Biochemist: What surface of this Bacillaceae sulfurtransferase does the antibody Fv cover?

The target sequence: MFIYTVSAIGAGLLYMLYKRYVPVLGVPCREDFSDQLDSNDILLDIRDYNVASKNPINGSYSIPAAYLLRYMEEIPGKQVHIVASDRLEKNWAIRVLRKKGYRVIGYSLAGCGCQ

The starting antibody: VH: EVQLVESGGGLVQPGGSLRLSCAASGFTISDSAMNWVRQAPGKGLEWVGEIRNIGKKDTTHYAESVKGRFTISRDDSKNSLYLQMNSLKTEDTAVYYCARIQPYYDSSDNDDDSEDPWGQGTTVTVSS VL: DIVMTQTPLSLSVTPGQPASISCKSSQSVVFFLGYSSLNWVLQKPGQSPQRLIYEATNRDSGVPDRFSGSGSGTDFTLKISRVEAEDVGVYYCMQLLTQPTFGQGTKLEIK

Predicted starting complex, target first:
């Protein structure tokens, strides 16, 4: 009983760490993304609707992270730059987008930059 | 008080059309993920479709069983949700509920929109 | 589509005894931060559905603490520690990670 409980907690922590770090590899953080986007690149805003509507980003295509699995085929291109609220949000989005054949060329964190 | 009220159900022949309405009060329907869910007599719940503002436009998705026949729309000035049902089949006989259903609880907004209200339902009967 | 499978489909329980309902998804319904996009909904006789549990484990306001949700990923359980007469109805699990889908429902009756 006790050993299985400790092992379960340890496995859960490893899974959360894996999900935090694996998808971020090879995707640069960019604060000046408008200069680096080609005409075929999509600026994808994955922030929650409430956050995005209060601080909209010009030229962005908005799909909140919670709806991404439902609506990602609505994205009018396969090469995206992500705008996210935090690192957990962008890591998850990078993973699901890559799994579906999207190329994530960079990300930005609204409000805190590339710290 | 958050409330949803459906109307517009009735008896219709196969191949007919019917439009359901859902009036919302206590919240703004345009800011919400709105859904239609149905329940055939003696059966379980079946999701019909949703409307949500995605990418600065209303985006709709439908269950495969109704795609191409049903259309969800919203009138923000009346705070109302609609379901246009065309080419109705006997299999569409059900109680139809409108509901606000959020995929997860968002605590980043202090508005506390954690409720997922359902209406009382309106009955659609498709029969010769 | 993610298929949700509930067991049992029917329960007959003596008042005061526990009840347990299983829900299994055909794919993981885990969202970021490790949360599961899984709700439990109760439809009492003659009433509209109402949410009991959200994100697999969180009780809605006003839901008695004898109700508890557990599980993650693909395997979920709703437990009622002591069934009361007011708990009669049909219990559904539903996933919200993709296009929403419901389990078949579990009818709870008093023996």
């Amino acid at each position: 009983m006790f050993i299985y409980t400790v092992s379960a907690i340890g496995a859960g922590l490893l899974y959360m760490l894996y999900k935090r770090y694996v998808p971020v590899l090879g995707v640069p953080c960019r604060e000046d993304f408008s200069d680096q986007l080609d005409s075929n690149d999509i600026l994808l805003d994955i922030r929650d609707y409430n956050v995005a509507s209060k601080n909209p980003i010009n030229g962005s295509y908005s799909i909140p992270a919670a709806y991404l699995l439902r609506y990602m085929e609505e994205i009018p291109g396969k090469q995206v730059h992500i705008v996210a609220s935090d690192r957990l949000e962008k890591n998850w989005a990078i993973r699901v987008l890559r799994k579906k054949g999207y190329r994530v060329i960079g990300y930005s964190l609204a409000g805190c930059g590339c710290q | 008080e958050v409330q949803l009220v459906e109307s517009g159900g009735g008896l219709v022949q196969p191949g007919g059309s019917l439009r359901l309405s859902c009036a919302a009060s206590g919240f703004t329907i345009s800011d919400s993920a709105m859904n239609w869910v149905r329940q055939a007599p003696g059966k379980g719940l079946e999701w019909v479709g949703e409307i949500r503002n995605i990418g600065k436009k209303d985006t709709t998705h439908y269950a495969e069983s109704v795609k191409g026949r049903f259309t969800i729309s919203r009138d923000d000035s009346k705070n109302s949700l609609y379901l246009q049902m065309n080419s109705l089949k006997t299999e569409d006989t059900a109680v139809y509920y409108c509901a606000r259903i959020q995929p997860y609880y968002d605590s980043s907004d202090n508005d506390d929109d954690s409720e997922d209200p359902w209406g009382q339902g309106t009955t659609v009967t498709v029969s010769s | 589509d993610i298929v949700m499978t509930q067991t049992p489909l029917s329960l007959s329980v003596t008042p005061g005894q526990p009840a347990s309902i299983s829900c299994k998804s055909s794919q993981s319904v885990v969202f970021f931060l490790g949360y599961s996009s899984l709700n439990w909904v109760l439809q009492k006789p003659g009433q509209s559905p109402q949410r009991l549990i959200y994100e697999a484990t969180n009780r809605d306001s006003g839901v008695p603490d004898r109700f508890s949700g557990s599980g993650s990923g693909t395997d979920f359980t709703l437990k009622i520690s002591r069934v009361e007469a007011e708990d009669v109805g049909v219990y559904y699990c539903m996933q919200l990670l993709t296009q929403p889908t419901f389990g078949q429902g579990t009818k709870l009756e008093i023996k």

Structural biologist: A largely helical patch around Tyr67, Arg70 and Tyr71, extending to Tyr49, Trp92 and a strand carrying Ser62. The structures and binding effects here are all computed predictions, with no experimental measurements behind them. HC and LC mark the antibody's heavy and light chain residues, numbered sequentially along each chain.

Biochemist: What happens with HC G55Y, LC F31Y and LC L96K together?

Structural biologist: That variant scores below the starting design, which remains the parent sequence. Originally, HC Gly55 and LC Leu96 use their backbones to hydrogen-bond with target Ser62 and Arg70, respectively, while LC Phe31 rests against target Ala65, Ala66 and Trp92. The variant cannot be placed reliably, so no single edit takes the blame.

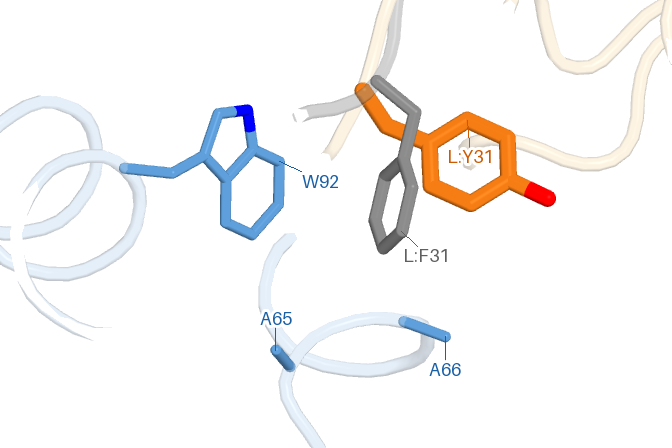
LC F31Y overlaid on the parent pose near target Ala65, Ala66 and Trp92, with the old side chain gray, the new orange and target residues blue. Throughout, dashed lines are the polar contacts of just the one model drawn; a bond that most other predictions lack is treated as absent in the text.

Biochemist: And HC N53Y, in CDR-H2?

Structural biologist: It is expected to help, and joins the parent sequence. The asparagine only grazes target Tyr49, whereas the tyrosine's backbone hydrogen-bonds to it. HC Lys57 also gains a salt bridge with target Glu74, so the benefit may come from how the loop settles.

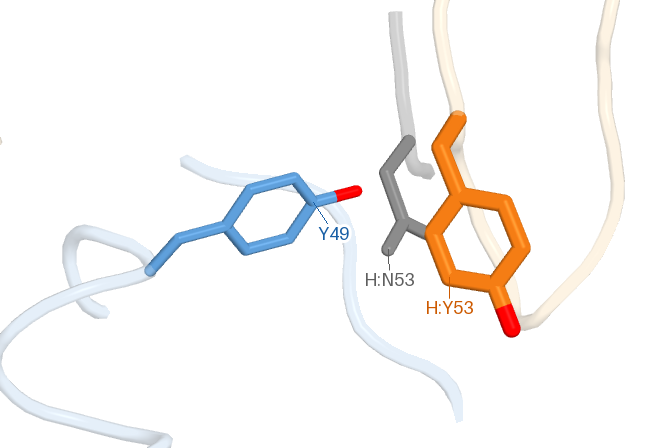
HC N53Y beside target Tyr49.

Biochemist: What does HC E50Y do?

Structural biologist: It is predicted to diminish binding sharply. HC Glu50 lies against target Arg70 and Tyr71, forming a salt bridge with the first and a hydrogen bond with the second. The variant has no dependable pose, but losing the charge that complements the arginine is a plausible cause.

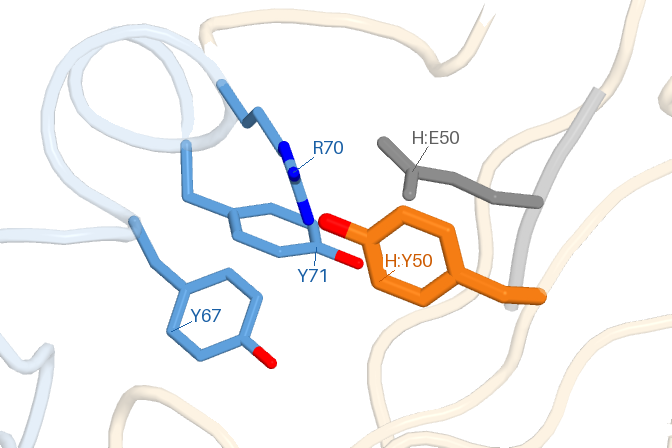
HC E50Y with target Tyr67, Arg70 and Tyr71.

Biochemist: How about HC E50D, R52E and D106E?

Structural biologist: Together they are expected to hurt. They shorten the acid paired with target Arg70, reverse a charge lying against target Tyr49 and Tyr67, and lengthen an acid already near target Asp48. Any of these could matter, and the modelled complex is too uncertain to tell.

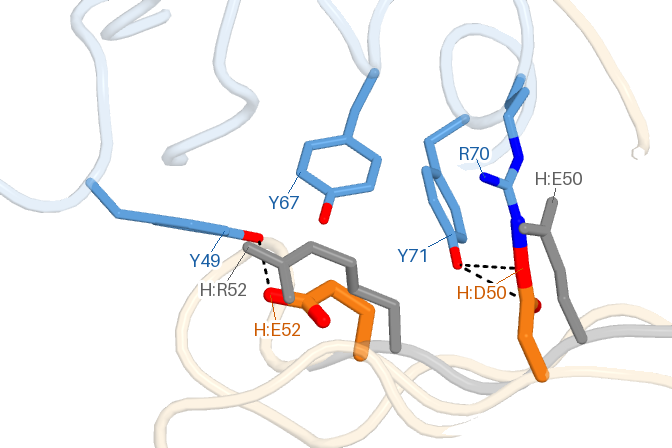
HC R52E and E50D with target Tyr49, Tyr67, Arg70 and Tyr71.

Biochemist: And HC R52M with HC Y105G?

Structural biologist: This variant scores far above the parent sequence, and both edits carry forward. HC Met52 keeps the arginine's contacts with target Tyr49 and Tyr67 and adds Tyr71, although the HC Lys57 salt bridge disappears. A flexible, nonpolar side chain plausibly suits those aromatic rings. HC position 105 has no stable target contact before or after, but glycine could reshape CDR-H3, so the credit belongs to the pair.

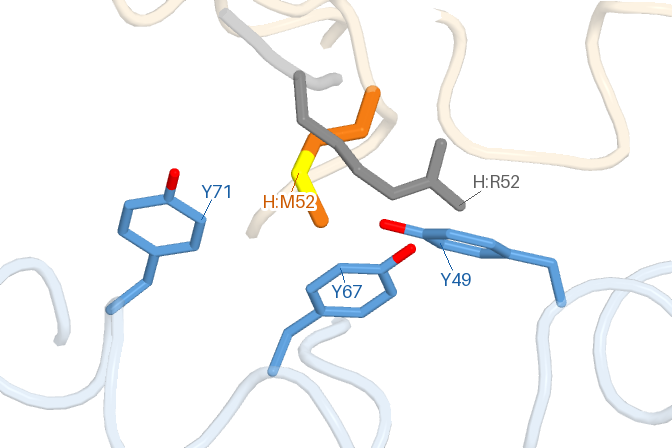
HC R52M among target Tyr49, Tyr67 and Tyr71.

Biochemist: What about HC S30R with HC Y104F?

Structural biologist: The pair is predicted to diminish binding. HC Phe104 still touches target Ala66 but loses the tyrosine's hydrogen bond to target Asp48. HC position 30 makes no lasting contact either way, so the missing hydroxyl is the likelier explanation, though it is not isolated.

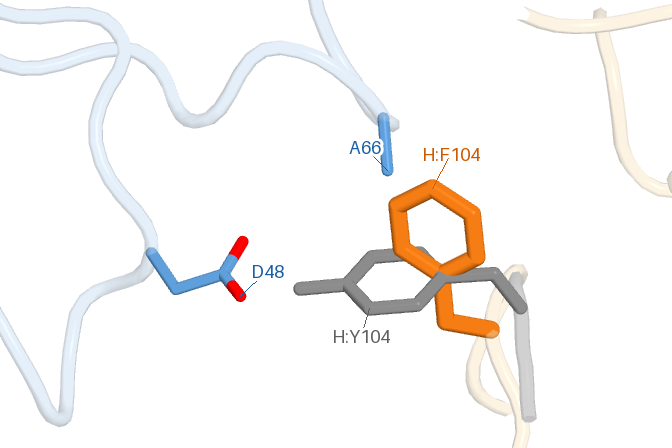
HC Y104F near target Asp48 and Ala66.

Biochemist: How do HC G55L and LC Y35L fare?

Structural biologist: They score about level with the parent sequence, which stays. HC Leu55 preserves the backbone bond to target Ser62 and adds packing against target Tyr61, Ile63, Glu74 and Ile75. LC Leu35 gives up a faint touch on target Arg20. More contact does not necessarily improve a design.

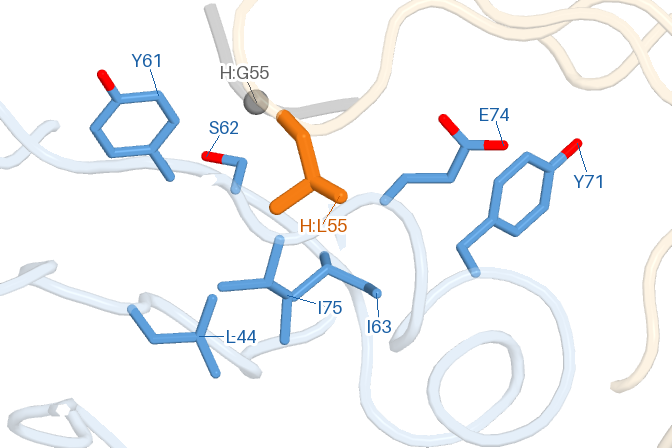
HC G55L with target Leu44, Tyr61, Ser62, Ile63, Tyr71, Glu74 and Ile75.

Biochemist: And HC G55F with LC F32W?

Structural biologist: That combination is expected to hurt. HC Phe55 spreads over the surface around target Tyr61 and Ile63, and LC Trp32 reaches target Leu88 as well as Trp92. However, the antibody's backbone hydrogen bonds to target Ser62 and Tyr49 vanish, as does the one from LC Leu96 to target Arg70. The bulky rings may push the loops out of position.

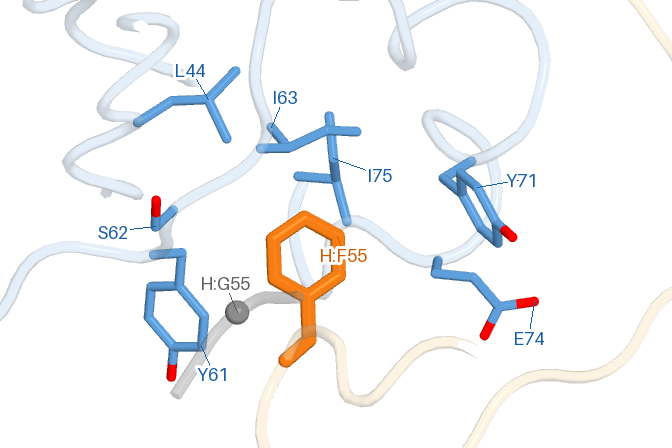
HC G55F with target Leu44, Tyr61, Ser62, Ile63, Tyr71, Glu74 and Ile75.

Biochemist: What comes of HC I54L?

Structural biologist: It scores far below the parent sequence. Both isomers sit against target Ile63 and Tyr71, so the contacts do not explain the drop. Perhaps isoleucine's particular shape fits this part of the loop.

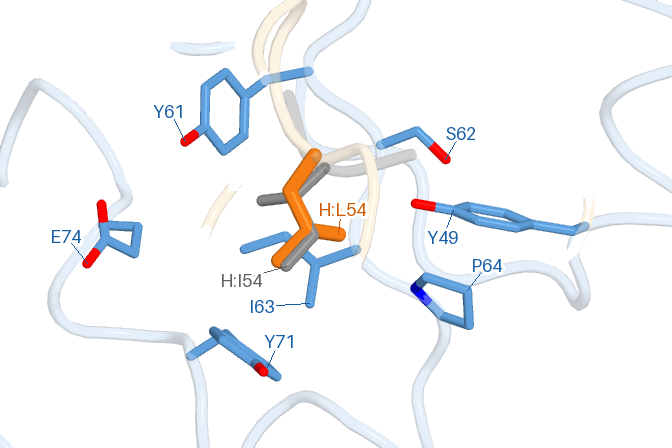
HC I54L with target Tyr49, Tyr61, Ser62, Ile63, Pro64, Tyr71 and Glu74.

Biochemist: And HC D31V, in CDR-H1?

Structural biologist: It is predicted to diminish binding. The aspartate brushes target Tyr49, Asn50 and Ser53, while valine makes no persistent contact. This polar edge may prefer a small polar partner.

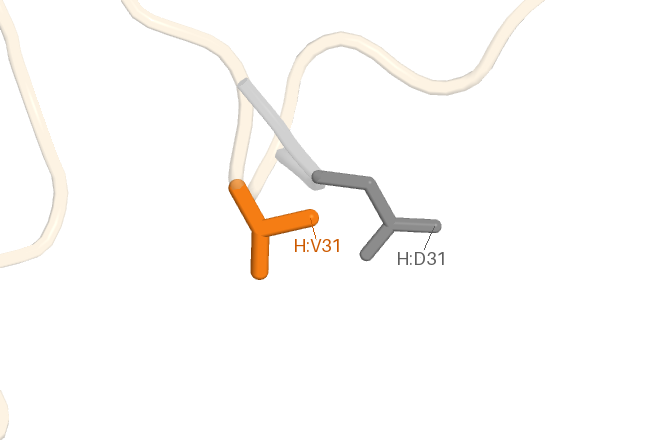
HC D31V, with the parent antibody overlaid on the variant's pose.

Biochemist: What about HC G55Y with LC P100N?

Structural biologist: The variant scores below the parent sequence. HC Tyr55 leans on target Tyr61 but lacks glycine's backbone bond to target Ser62. LC position 100 skims target Arg70 either way, and among other shifts LC Leu33 leaves target Leu88. The lost bond echoes the phenylalanine variant, though neither aromatic edit appears alone.

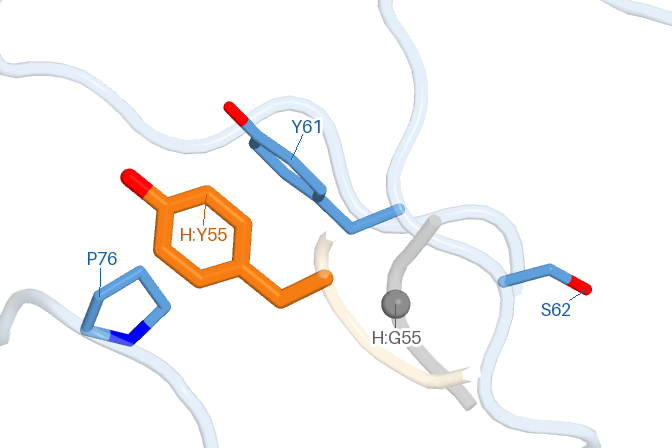
HC G55Y near target Tyr61, Ser62 and Pro76.

Biochemist: And LC P100Y by itself?

Structural biologist: It is expected to hurt. Tyrosine turns a glancing contact with target Arg70 into packing and a hydrogen bond, so the contacts offer no explanation. Proline's rigidity may matter more to CDR-L3.

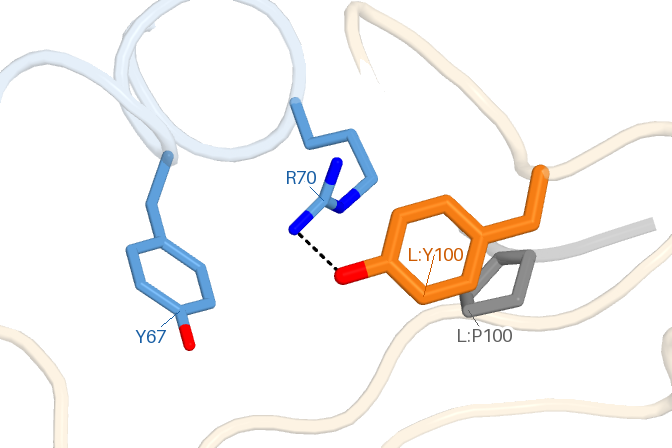
LC P100Y beside target Tyr67 and Arg70.

Biochemist: How do HC D31E and I54V do?

Structural biologist: They are predicted to diminish binding. HC Glu31 keeps only the light touch on target Tyr49, while HC Val54 retains target Ile63 and Tyr71 and adds Tyr61. Both edits preserve chemical character, suggesting that side-chain length matters at one or both positions.

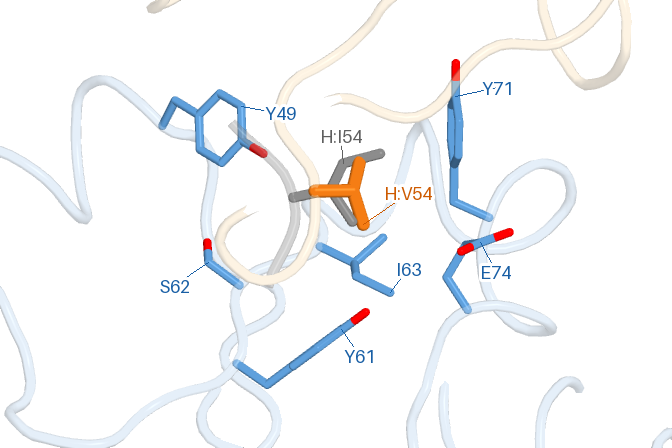
HC I54V with target Tyr49, Tyr61, Ser62, Ile63, Tyr71 and Glu74.

Biochemist: What does LC Y35W do?

Structural biologist: Predicted binding is essentially unchanged, and the parent sequence stays. Tyrosine only just reaches target Arg20, and tryptophan finds no regular partner, consistent with a tolerant position at the rim.

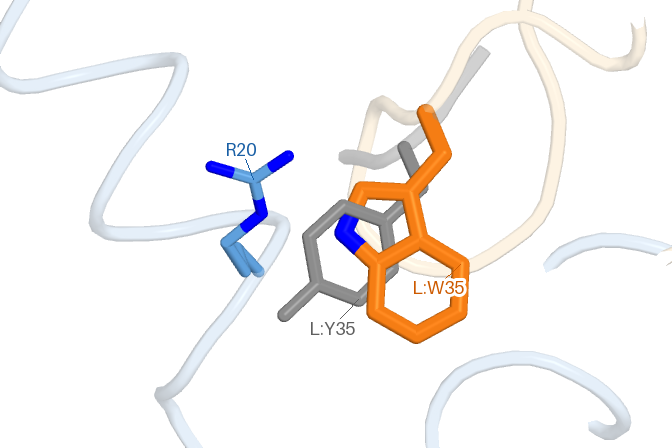
LC Y35W near target Arg20.

Biochemist: And HC D31M with HC I54D?

Structural biologist: The pair scores below the parent sequence. HC Met31 gains packing against target Tyr49, Ala52 and Ser53. HC Asp54 leaves target Ile63 and Tyr71 for Tyr61, and takes over the backbone bond to target Ser62 from HC Gly55. Putting a charge at a hydrophobic contact may be the cost.

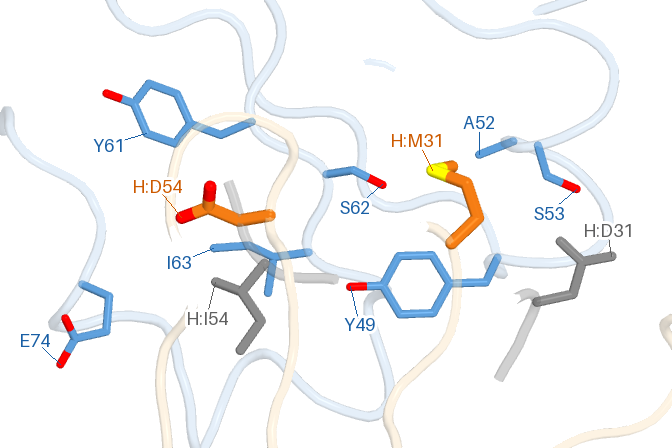
HC I54D and D31M with target Tyr49, Ala52, Ser53, Tyr61, Ser62, Ile63 and Glu74.

Biochemist: What about HC I101R, HC S107E and LC F32Y?

Structural biologist: They are predicted to boost binding, and all enter the parent sequence. LC Tyr32 keeps target Trp92 and adds Ala65 and Glu89, a mixed surface that may suit a ring with a polar tip. HC position 107 still has no settled contact. HC Arg101 trades a slight touch on target Tyr67 for a potentially repulsive spot near target Arg70, and some HC packing is lost. The LC edit offers the clearest rationale, but its effect is not isolated.

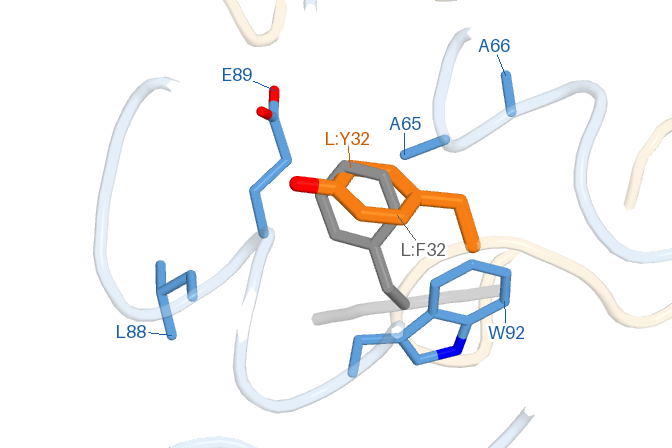
LC F32Y with target Ala65, Ala66, Leu88, Glu89 and Trp92.

Biochemist: And HC Y53N, I54R and E107T?

Structural biologist: They are expected to hurt badly. In the parent sequence, HC Tyr53 engages target Tyr49 and Ser62, HC Ile54 meets target Tyr71, and HC Glu107 has no steady partner. No trustworthy pose emerges, but undoing a favorable edit and placing a charge at a hydrophobic position are both plausible causes.

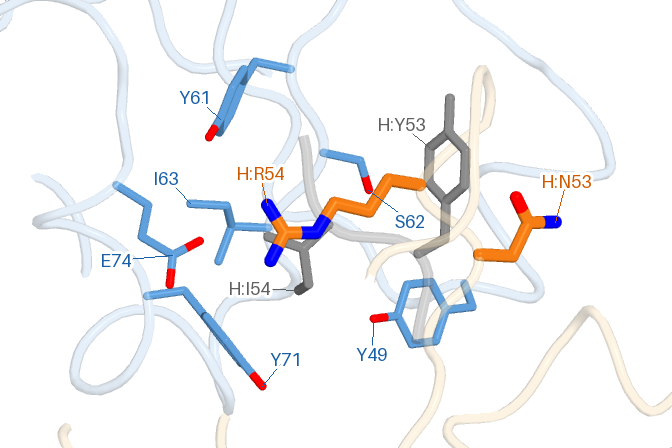
HC I54R and Y53N overlaid on the parent pose with target Tyr49, Tyr61, Ser62, Ile63, Tyr71 and Glu74.

Biochemist: Which design is best overall?

Structural biologist: The one carrying HC R52M, N53Y, I101R, Y105G and S107E with LC F32Y. It scores far above the start, and its interface is modelled with confidence.

Its sequence: VH: EVQLVESGGGLVQPGGSLRLSCAASGFTISDSAMNWVRQAPGKGLEWVGEIMYIGKKDTTHYAESVKGRFTISRDDSKNSLYLQMNSLKTEDTAVYYCARRQPYGDESDNDDDSEDPWGQGTTVTVSS VL: DIVMTQTPLSLSVTPGQPASISCKSSQSVVFYLGYSSLNWVLQKPGQSPQRLIYEATNRDSGVPDRFSGSGSGTDFTLKISRVEAEDVGVYYCMQLLTQPTFGQGTKLEIK

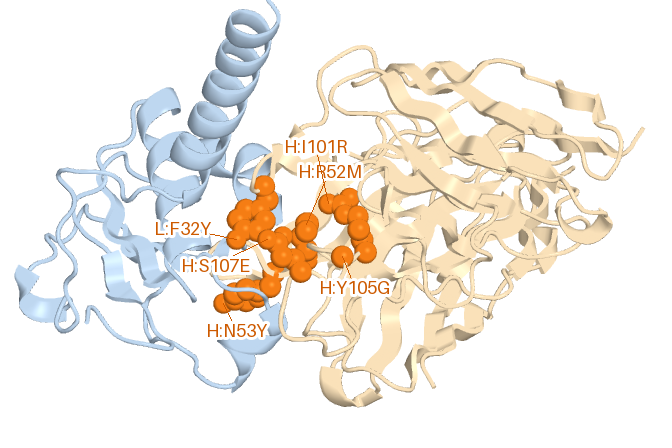
The final complex, with the target pale blue, the antibody pale orange and side chains that differ from the start as orange spheres.

Biochemist: So what does this target want from a binder?

Structural biologist: The predictions favor an interface built around CDR-H2: HC Glu50 pairing with target Arg70, nonpolar HC Met52 and Ile54 against target Tyr71, and backbone hydrogen bonds from HC Tyr53 and Gly55 to target Tyr49 and Ser62. Around that core, they favor hydrogen-bonding side chains, with HC Asp31 at target Ser53 and HC Tyr104 at target Asp48. Aromatic LC Phe31 and Tyr32, with LC Leu33, cover the patch around target Ala66 and Trp92.

They argue against replacing HC Glu50, HC Ile54 or LC Pro100 and, less directly, against aromatic rings at HC position 55. Extra packing appears to be a poor trade when it costs backbone hydrogen bonds.